Mutations in a nanobody designed against an Astyanax mexicanus VHS domain-containing protein

Target, VHS domain-containing protein (possibly a single domain of it): MEFLIGNPFSTPVGQRIEYATSSSLPSEDWGLNMEICDIVNETEEGPKDAVRAIKKRIVGNRNFREVMFALTVSSFLYSLHSS

Starting nanobody, numbered sequentially rather than by an antibody scheme: QVQLVQSGGGLVQAGGSLRLSCAASVRLSSIAIFGWYRQAPGKQRELVADILGAGLILYADSGKGRFTISRDNAKNTVYLQMNRLKPEDTAVYYCHAYVIEGGFTIAWGQGTQVTVSS

This is the structural model for those sequences.
Amino acid sequence: MEFLIGNPFSTPVGQRIEYATSSSLPSEDWGLNMEICDIVNETEEGPKDAVRAIKKRIVGNRNFREVMFALTVSSFLYSLHSS
Amino acid sequence: QVQLVQSGGGLVQAGGSLRLSCAASVRLSSIAIFGWYRQAPGKQRELVADILGAGLILYADSGKGRFTISRDNAKNTVYLQMNRLKPEDTAVYYCHAYVIEGGFTIAWGQGTQVTVSS
């Protein structure tokens, strides 16, 4: 099911968020987070795609590192966007 | 144990407004996702709106432009303001929270009926 249409990680911004929230990263990466902001601004759907990907990383995920990285991305995007 | 207590809801004429409230037994800083789902008769539960982390908001398309999610940190409460209601909005509305407290817990409110008459 998730490999079909509607997978939040299949969009351009979603792919970058999946990478930036991988538990294999040693720590939060400001460069990746800045890149995510740039990609989010490239399309009208970018902000919605980003929130969907962040939510996918958090909901039902027992990998604490992935969840915490996703929260960091969320905070970074919120502080840089006038929401 | 996280408890979510809902209030609001009821019967309203099409075009009318309702505000739903959901109070959490934990501080909002412990909640990664706080928001609303709904379930109409014979349908699957579907997202209405979420607030994530520091304040990012996601709305489902069905209520976009008519529904507003907000929160009051002092009261540990999330709200759903529903304007220009349609009969298609008739459903049981559930608040939900994904809580972080050294582990991860999902909580659901008890549900509240919203009925929109034509």

Every structure and effect described here is a computed prediction, and none rests on a binding measurement.

1. The first variant carries Y98->K in CDR3. In the starting design, which is the initial baseline, Y98 packs against target I58 and V59 and hydrogen-bonds to the I58 backbone. The mutation is predicted to disfavor binding and is dropped. The variant cannot be placed reliably on the target. Lysine probably fares poorly because it brings a charge to a hydrophobic patch.

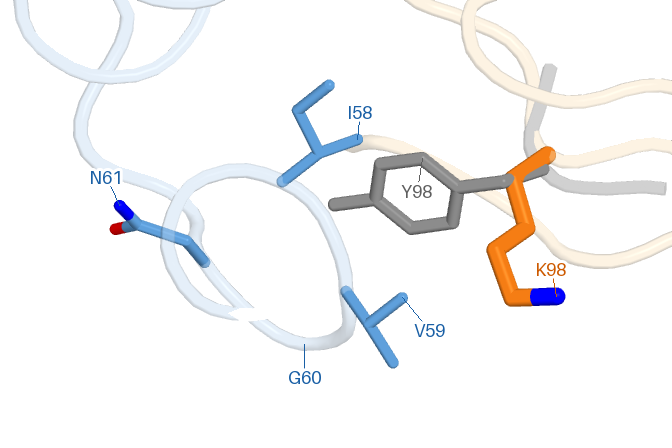
Y98->K beside target I58, V59, G60 and N61, with the old side chain in gray, the new one in orange and target residues in blue. Throughout, dashed lines are the polar contacts of just the one model drawn; some don't hold up in repeat predictions, and the text doesn't count them.

2. This variant combines D50->L and L56->F in CDR2. D50 forms a salt bridge with target K55, and L56 lies against target V51, S74, L77 and Y78. With both mutations made, the baseline is expected to remain the better binder. No dependable pose emerges. Leucine cannot pair with the charge of target K55, and phenylalanine may crowd the site that L56 fills, but the two effects cannot be separated.

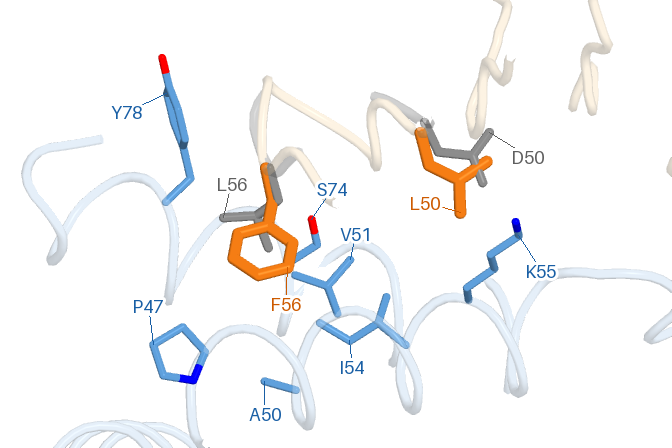
D50->L and L56->F, with the variant laid onto the earlier design's pose, near target V51, I54, K55, S74 and Y78.

3. I100->V and F104->R both fall in CDR3. I100 grazes target V67 and L71, while F104 rests on target F64 and V67. Relative to the baseline, the pair lowers predicted affinity and is set aside. The bound position is uncertain. Arginine would put a charge against nonpolar side chains and near target R62, a plausible cause, although the shorter valine may contribute.

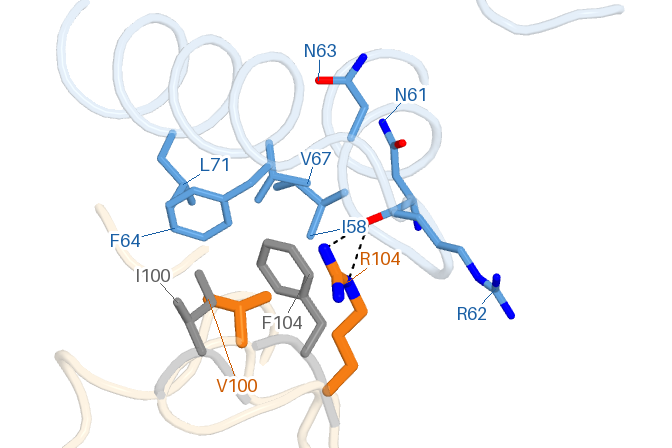
I100->V and F104->R near target R62, F64, V67 and L71.

4. A54->W, L56->Y and Y59->D are made together in CDR2. A54 touches target Y78, L56 sits among target V51, S74, L77 and Y78, and binder Y59 has no consistent contact. Binding is computed to weaken, and the baseline stays. The variant finds no trustworthy pose. Two new aromatic rings may be too bulky for this helical surface, though an effect of the aspartate cannot be excluded.

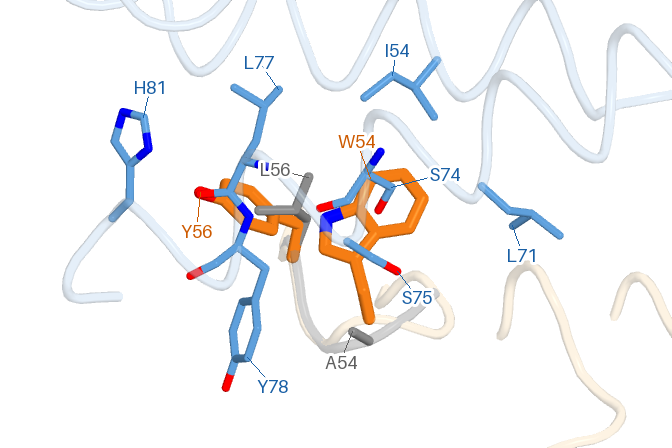
A54->W and L56->Y, with the variant laid onto the earlier design's pose, near target S74, S75, L77 and Y78.

5. L52->V shortens a CDR2 side chain that packs against target V51 and I54. Introducing it greatly increases predicted affinity, and the variant becomes the baseline. V52 still touches target V51, and the backbone of binder A54 gains a hydrogen bond to target S74, while binder L58 leaves target V51. The smaller hydrophobic residue probably lets the loop settle close enough to form that bond.

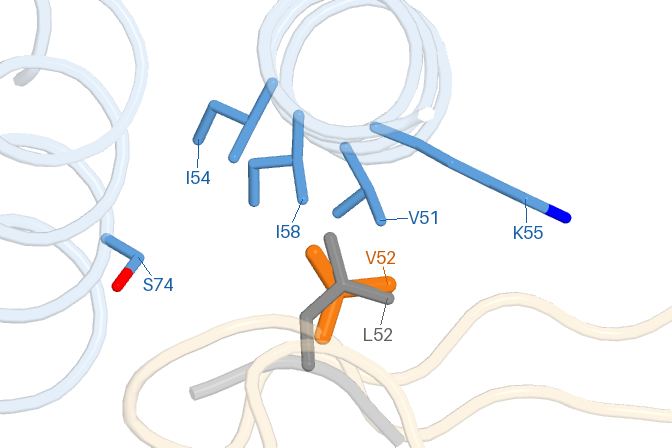
L52->V beside target V51, I54, K55, I58 and S74.

6. The next variant pairs F104->L with I106->E in CDR3. In the current baseline, F104 contacts target N61, R62, F64 and V67, and I106 makes no lasting contact. Applied together, the mutations are predicted to favor binding, and both are carried forward. L104 packs against target I58, and E106 has no steady partner. Leucine preserves the nonpolar character of the position, but the contacts do not explain the gain or show which mutation provides it.

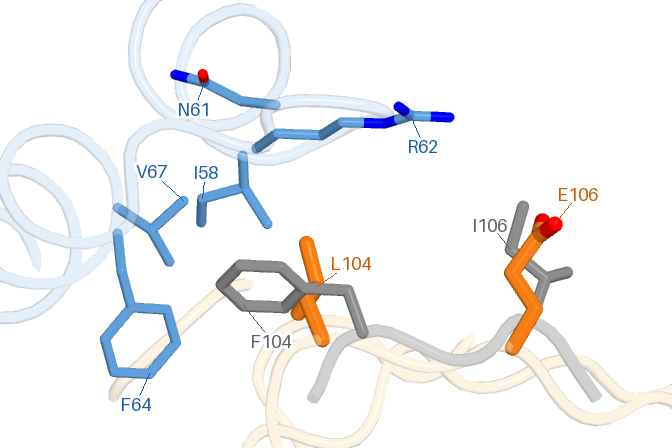
F104->L and I106->E, with target I58, N61, R62, F64 and V67 drawn.

7. V52->E, I57->L and L58->F alter CDR2. V52 now lies against target V51 and I54, I57 only brushes target V51, and binder L58 leans on target R52. If all three go ahead, the baseline is expected to be by far the better binder, so none is kept. The complex cannot be modelled with confidence. Burying glutamate against hydrophobic residues is the likeliest cost, although this variant does not isolate it.

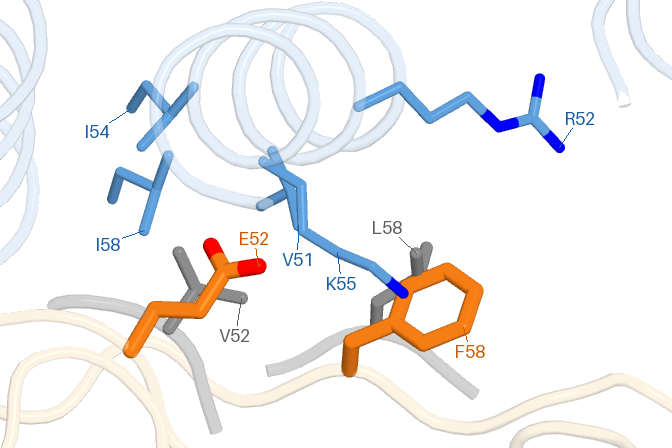
V52->E and L58->F near target V51, R52, I54 and K55.

8. G55->R adds a long side chain to CDR2, where the glycine makes only slight contact with target Y78. Predicted affinity falls far below the baseline, and the glycine is retained. R55 packs against target Y78, but binder A54 loses its hydrogen bond to target S74 and its contact with target S75. Binder V52 slides from target V51 to K55, while binder L58 and L104 pick up target V51 and F64, respectively. The loop probably needs the small size or backbone freedom of glycine, and the added contacts do not make up for displacing it.

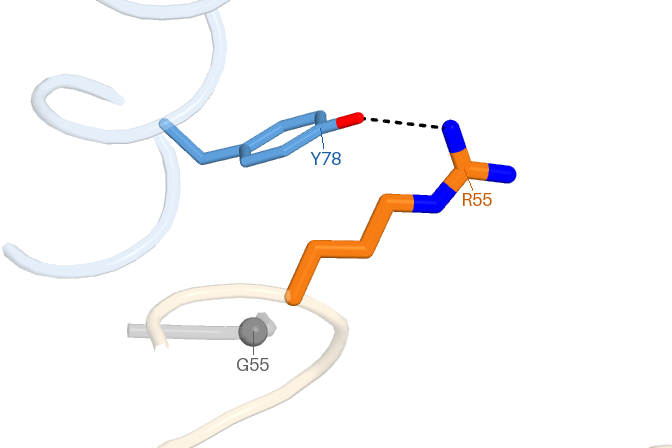
G55->R beside target Y78.

9. Y98->T and E101->Y are combined in CDR3. Y98 at this stage rests on target V59, and E101 has no regular target contact. The variant is computed to bind more weakly than the baseline and is not adopted. T98 just reaches target I58, Y101 finds no steady partner, and binder L104 loses target I58. Thinner packing around that residue may matter, but this variant alone cannot assign the loss to either mutation.

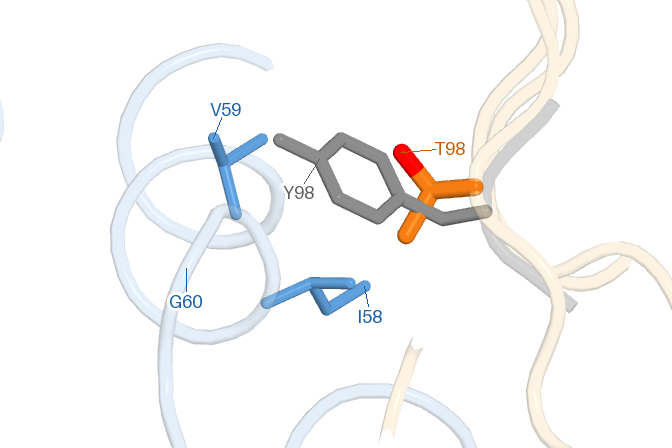
Y98->T beside target I58, V59 and G60.

10. This variant joins L58->K in CDR2 with I100->M in CDR3. Binder L58 contacts target R52, and I100 contacts target F64 and L71. Introducing the pair sharply decreases predicted affinity, and both mutations are discarded. M100 keeps the partners of the isoleucine, whereas K58 packs against target V51 with its charge close to target K55. Binder V52 shifts from target V51 to K55, as in variant 8. Repulsion between the lysines is a likely cause, though the methionine is not tested separately.

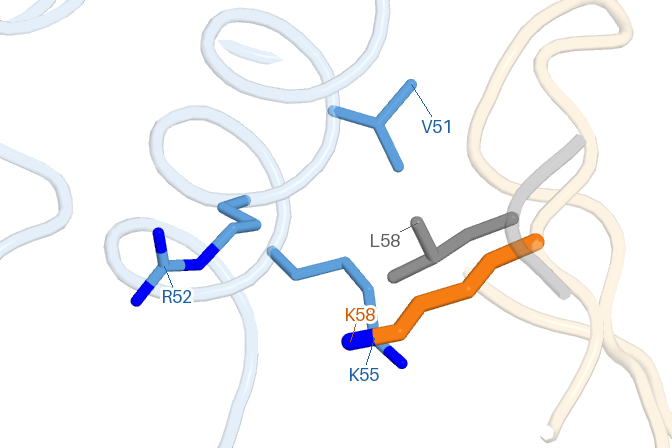
L58->K near target V51, R52 and K55.

11. I33->S, G53->S and Y98->R span all three CDRs. I33 packs against target K55 and I58, G53 lightly touches target L71 and S74, and Y98 contacts target V59. Applied to the baseline, the set is predicted to disfavor binding strongly and is rejected. No reliable bound arrangement is found. S33 would give up hydrophobic packing, S53 could crowd the loop, and R98 would bring a positive charge to the same patch as in variant 1. Any of these may contribute.

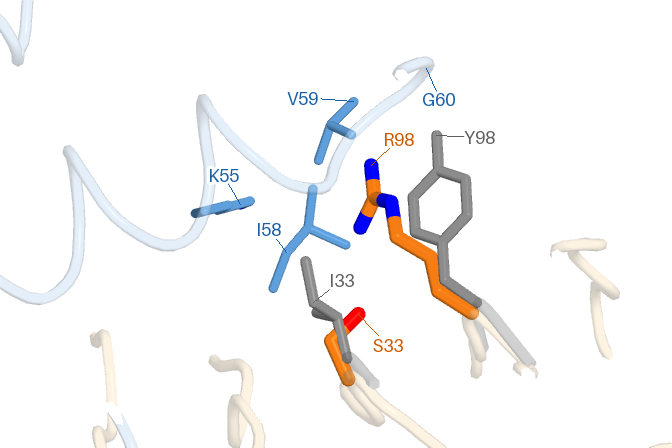
I33->S and Y98->R, with the variant laid onto the earlier design's pose, near target K55, I58, V59 and G60.

12. I33->V and F34->M in CDR1 accompany Y98->T. I33 lies against target K55 and I58, F34 has no steady target contact, and Y98 touches target V59. With these mutations, the variant is expected to outperform the baseline, and it takes its place. V33 covers target I58 and V59, T98 packs against target I58, and M34 has no steady partner. Binder L104 leaves target I58, but binder V52 gains contact with target K55. In the framework, Y37 regains a hydrogen bond to target K55 and D61 a salt bridge with target K48, both present in the starting design. Smaller uncharged side chains may allow a closer fit, although no single mutation can be credited.

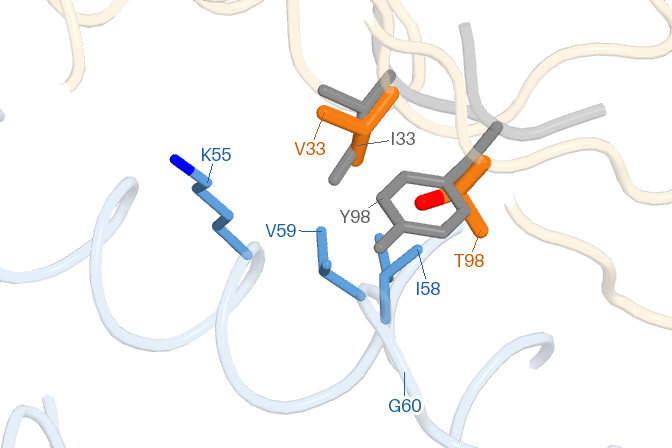
I33->V and Y98->T beside target K55, I58, V59 and G60.

13. S30->Y in CDR1 is paired with I57->F in CDR2. S30 makes no sustained contact, and I57 grazes target V51. Predicted affinity stays at about the baseline level, and the mutations are not kept. Y30 does not engage the target, and F57 merely brushes target V51. Both positions appear peripheral enough to accept a ring without benefiting from it.

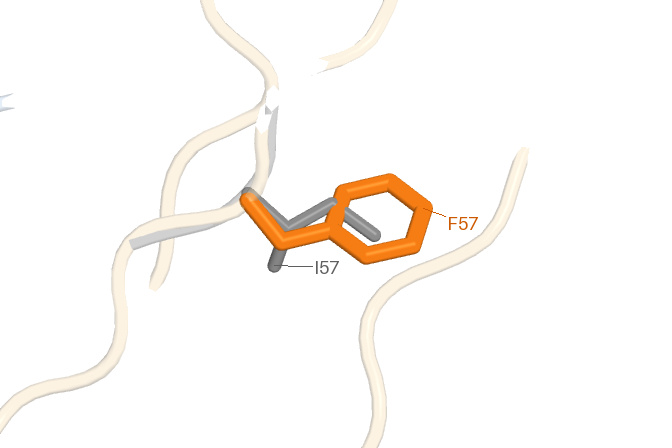
I57->F, with no target residue close enough to be drawn.

14. E101->Y is made alone, at a CDR3 position with no steady target contact. Binding is computed to weaken, so E101 stays. Y101 also lacks a partner, yet the variant loses contacts that the current baseline makes elsewhere: binder A32 with target L71, binder L104 with target R62, and the hydrogen bond from binder E106 to the target G60 backbone. The effect is probably indirect, through loop shape or the loss of negative charge near a basic surface. This mutation may also account for the result of variant 9.

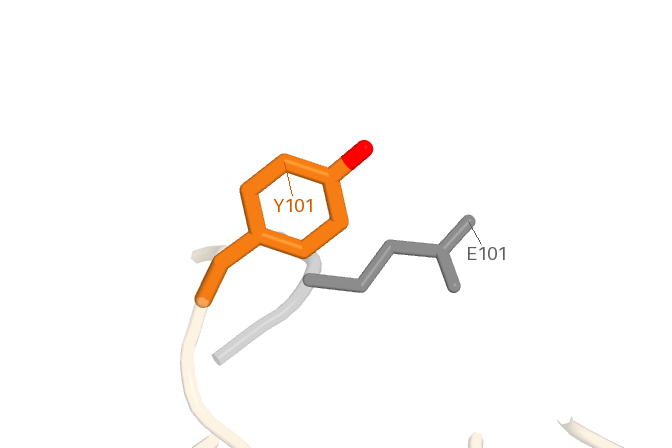
E101->Y, with no target residue near enough to be drawn.

15. S30->Y is made on its own, replacing a CDR1 serine that does not consistently touch the target. Introducing it leaves predicted affinity essentially unchanged, and the baseline stands. Y30 again makes no lasting contact. Together with variant 13, this suggests that I57->F is also close to neutral.

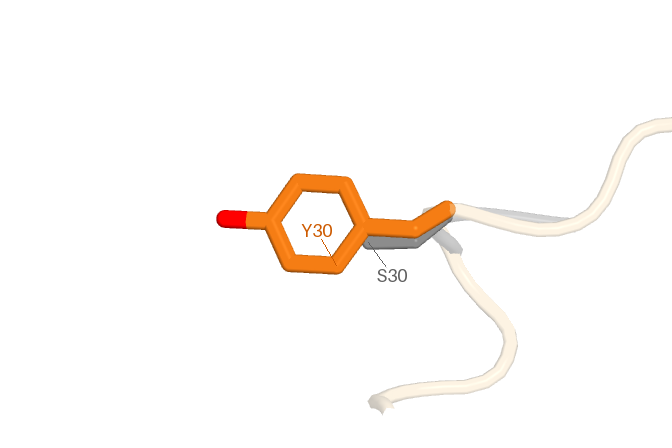
S30->Y, with no target residue within drawing range.

16. A32->K replaces a CDR1 alanine that packs against target L71. Applied to the baseline, it is predicted to disfavor binding and is not retained. K32 still touches target L71, but binder L104 trades target R62 and V67 for N61. A long, charged side chain probably suits this nonpolar spot poorly and nudges CDR3 aside.

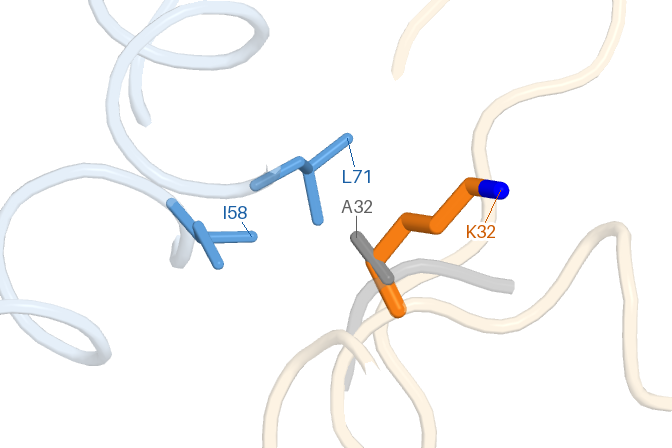
A32->K beside target I58 and L71.

The best design is variant 12, which carries I33->V, F34->M, L52->V, Y98->T, F104->L and I106->E. It is predicted to bind far better than the starting nanobody, and its interface is modelled with confidence.

Final sequence: QVQLVQSGGGLVQAGGSLRLSCAASVRLSSIAVMGWYRQAPGKQRELVADIVGAGLILYADSGKGRFTISRDNAKNTVYLQMNRLKPEDTAVYYCHATVIEGGLTEAWGQGTQVTVSS

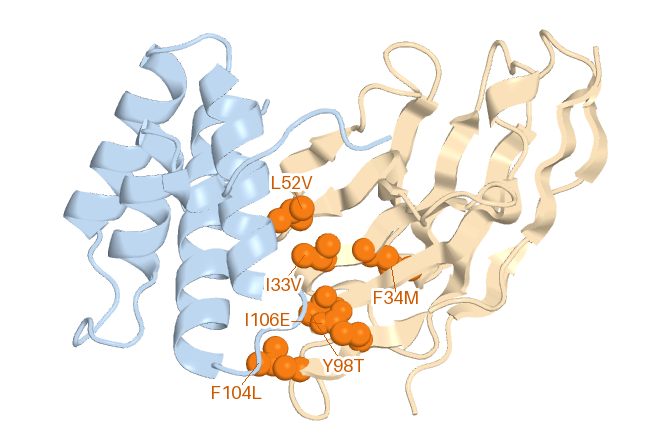
The whole final complex, with the target in pale blue, the binder in pale orange and side chains that differ from the start as orange spheres.

The predictions favor compact, mostly nonpolar side chains against this largely helical site. In CDR2, binder V52 fits against target V51, I54 and K55, and it is the only mutation shown to help on its own. Binder A54 hydrogen-bonds through its backbone to target S74, with G55 apparently preserving the loop shape. Binder L56 lies among target V51, S74, L77 and Y78, and binder L58 meets target K48 and R52. Binder V33, H96 and T98 cover target I58 and V59, binder A32 and I100 cover target L71, and binder L104 rests on target R62, F64 and V67.

The favored polar groups answer the target's lysines and exposed backbone. Binder D50 and Y37 engage target K55, binder D61 pairs with target K48, and binder E106 bonds to the target G60 backbone. Binder E101 is preferred over tyrosine despite having no steady contact, while binder positions 30 and 57 tolerate aromatic rings without gain.

The predictions argue most directly against a positive charge at binder positions 32, 55 and 98. On the weaker evidence of combined mutations, they also disfavor a positive charge at binder 58 or 104, a negative charge at 52, serine at 33, aromatic rings at 54 or 56, and removal of the acid at 50.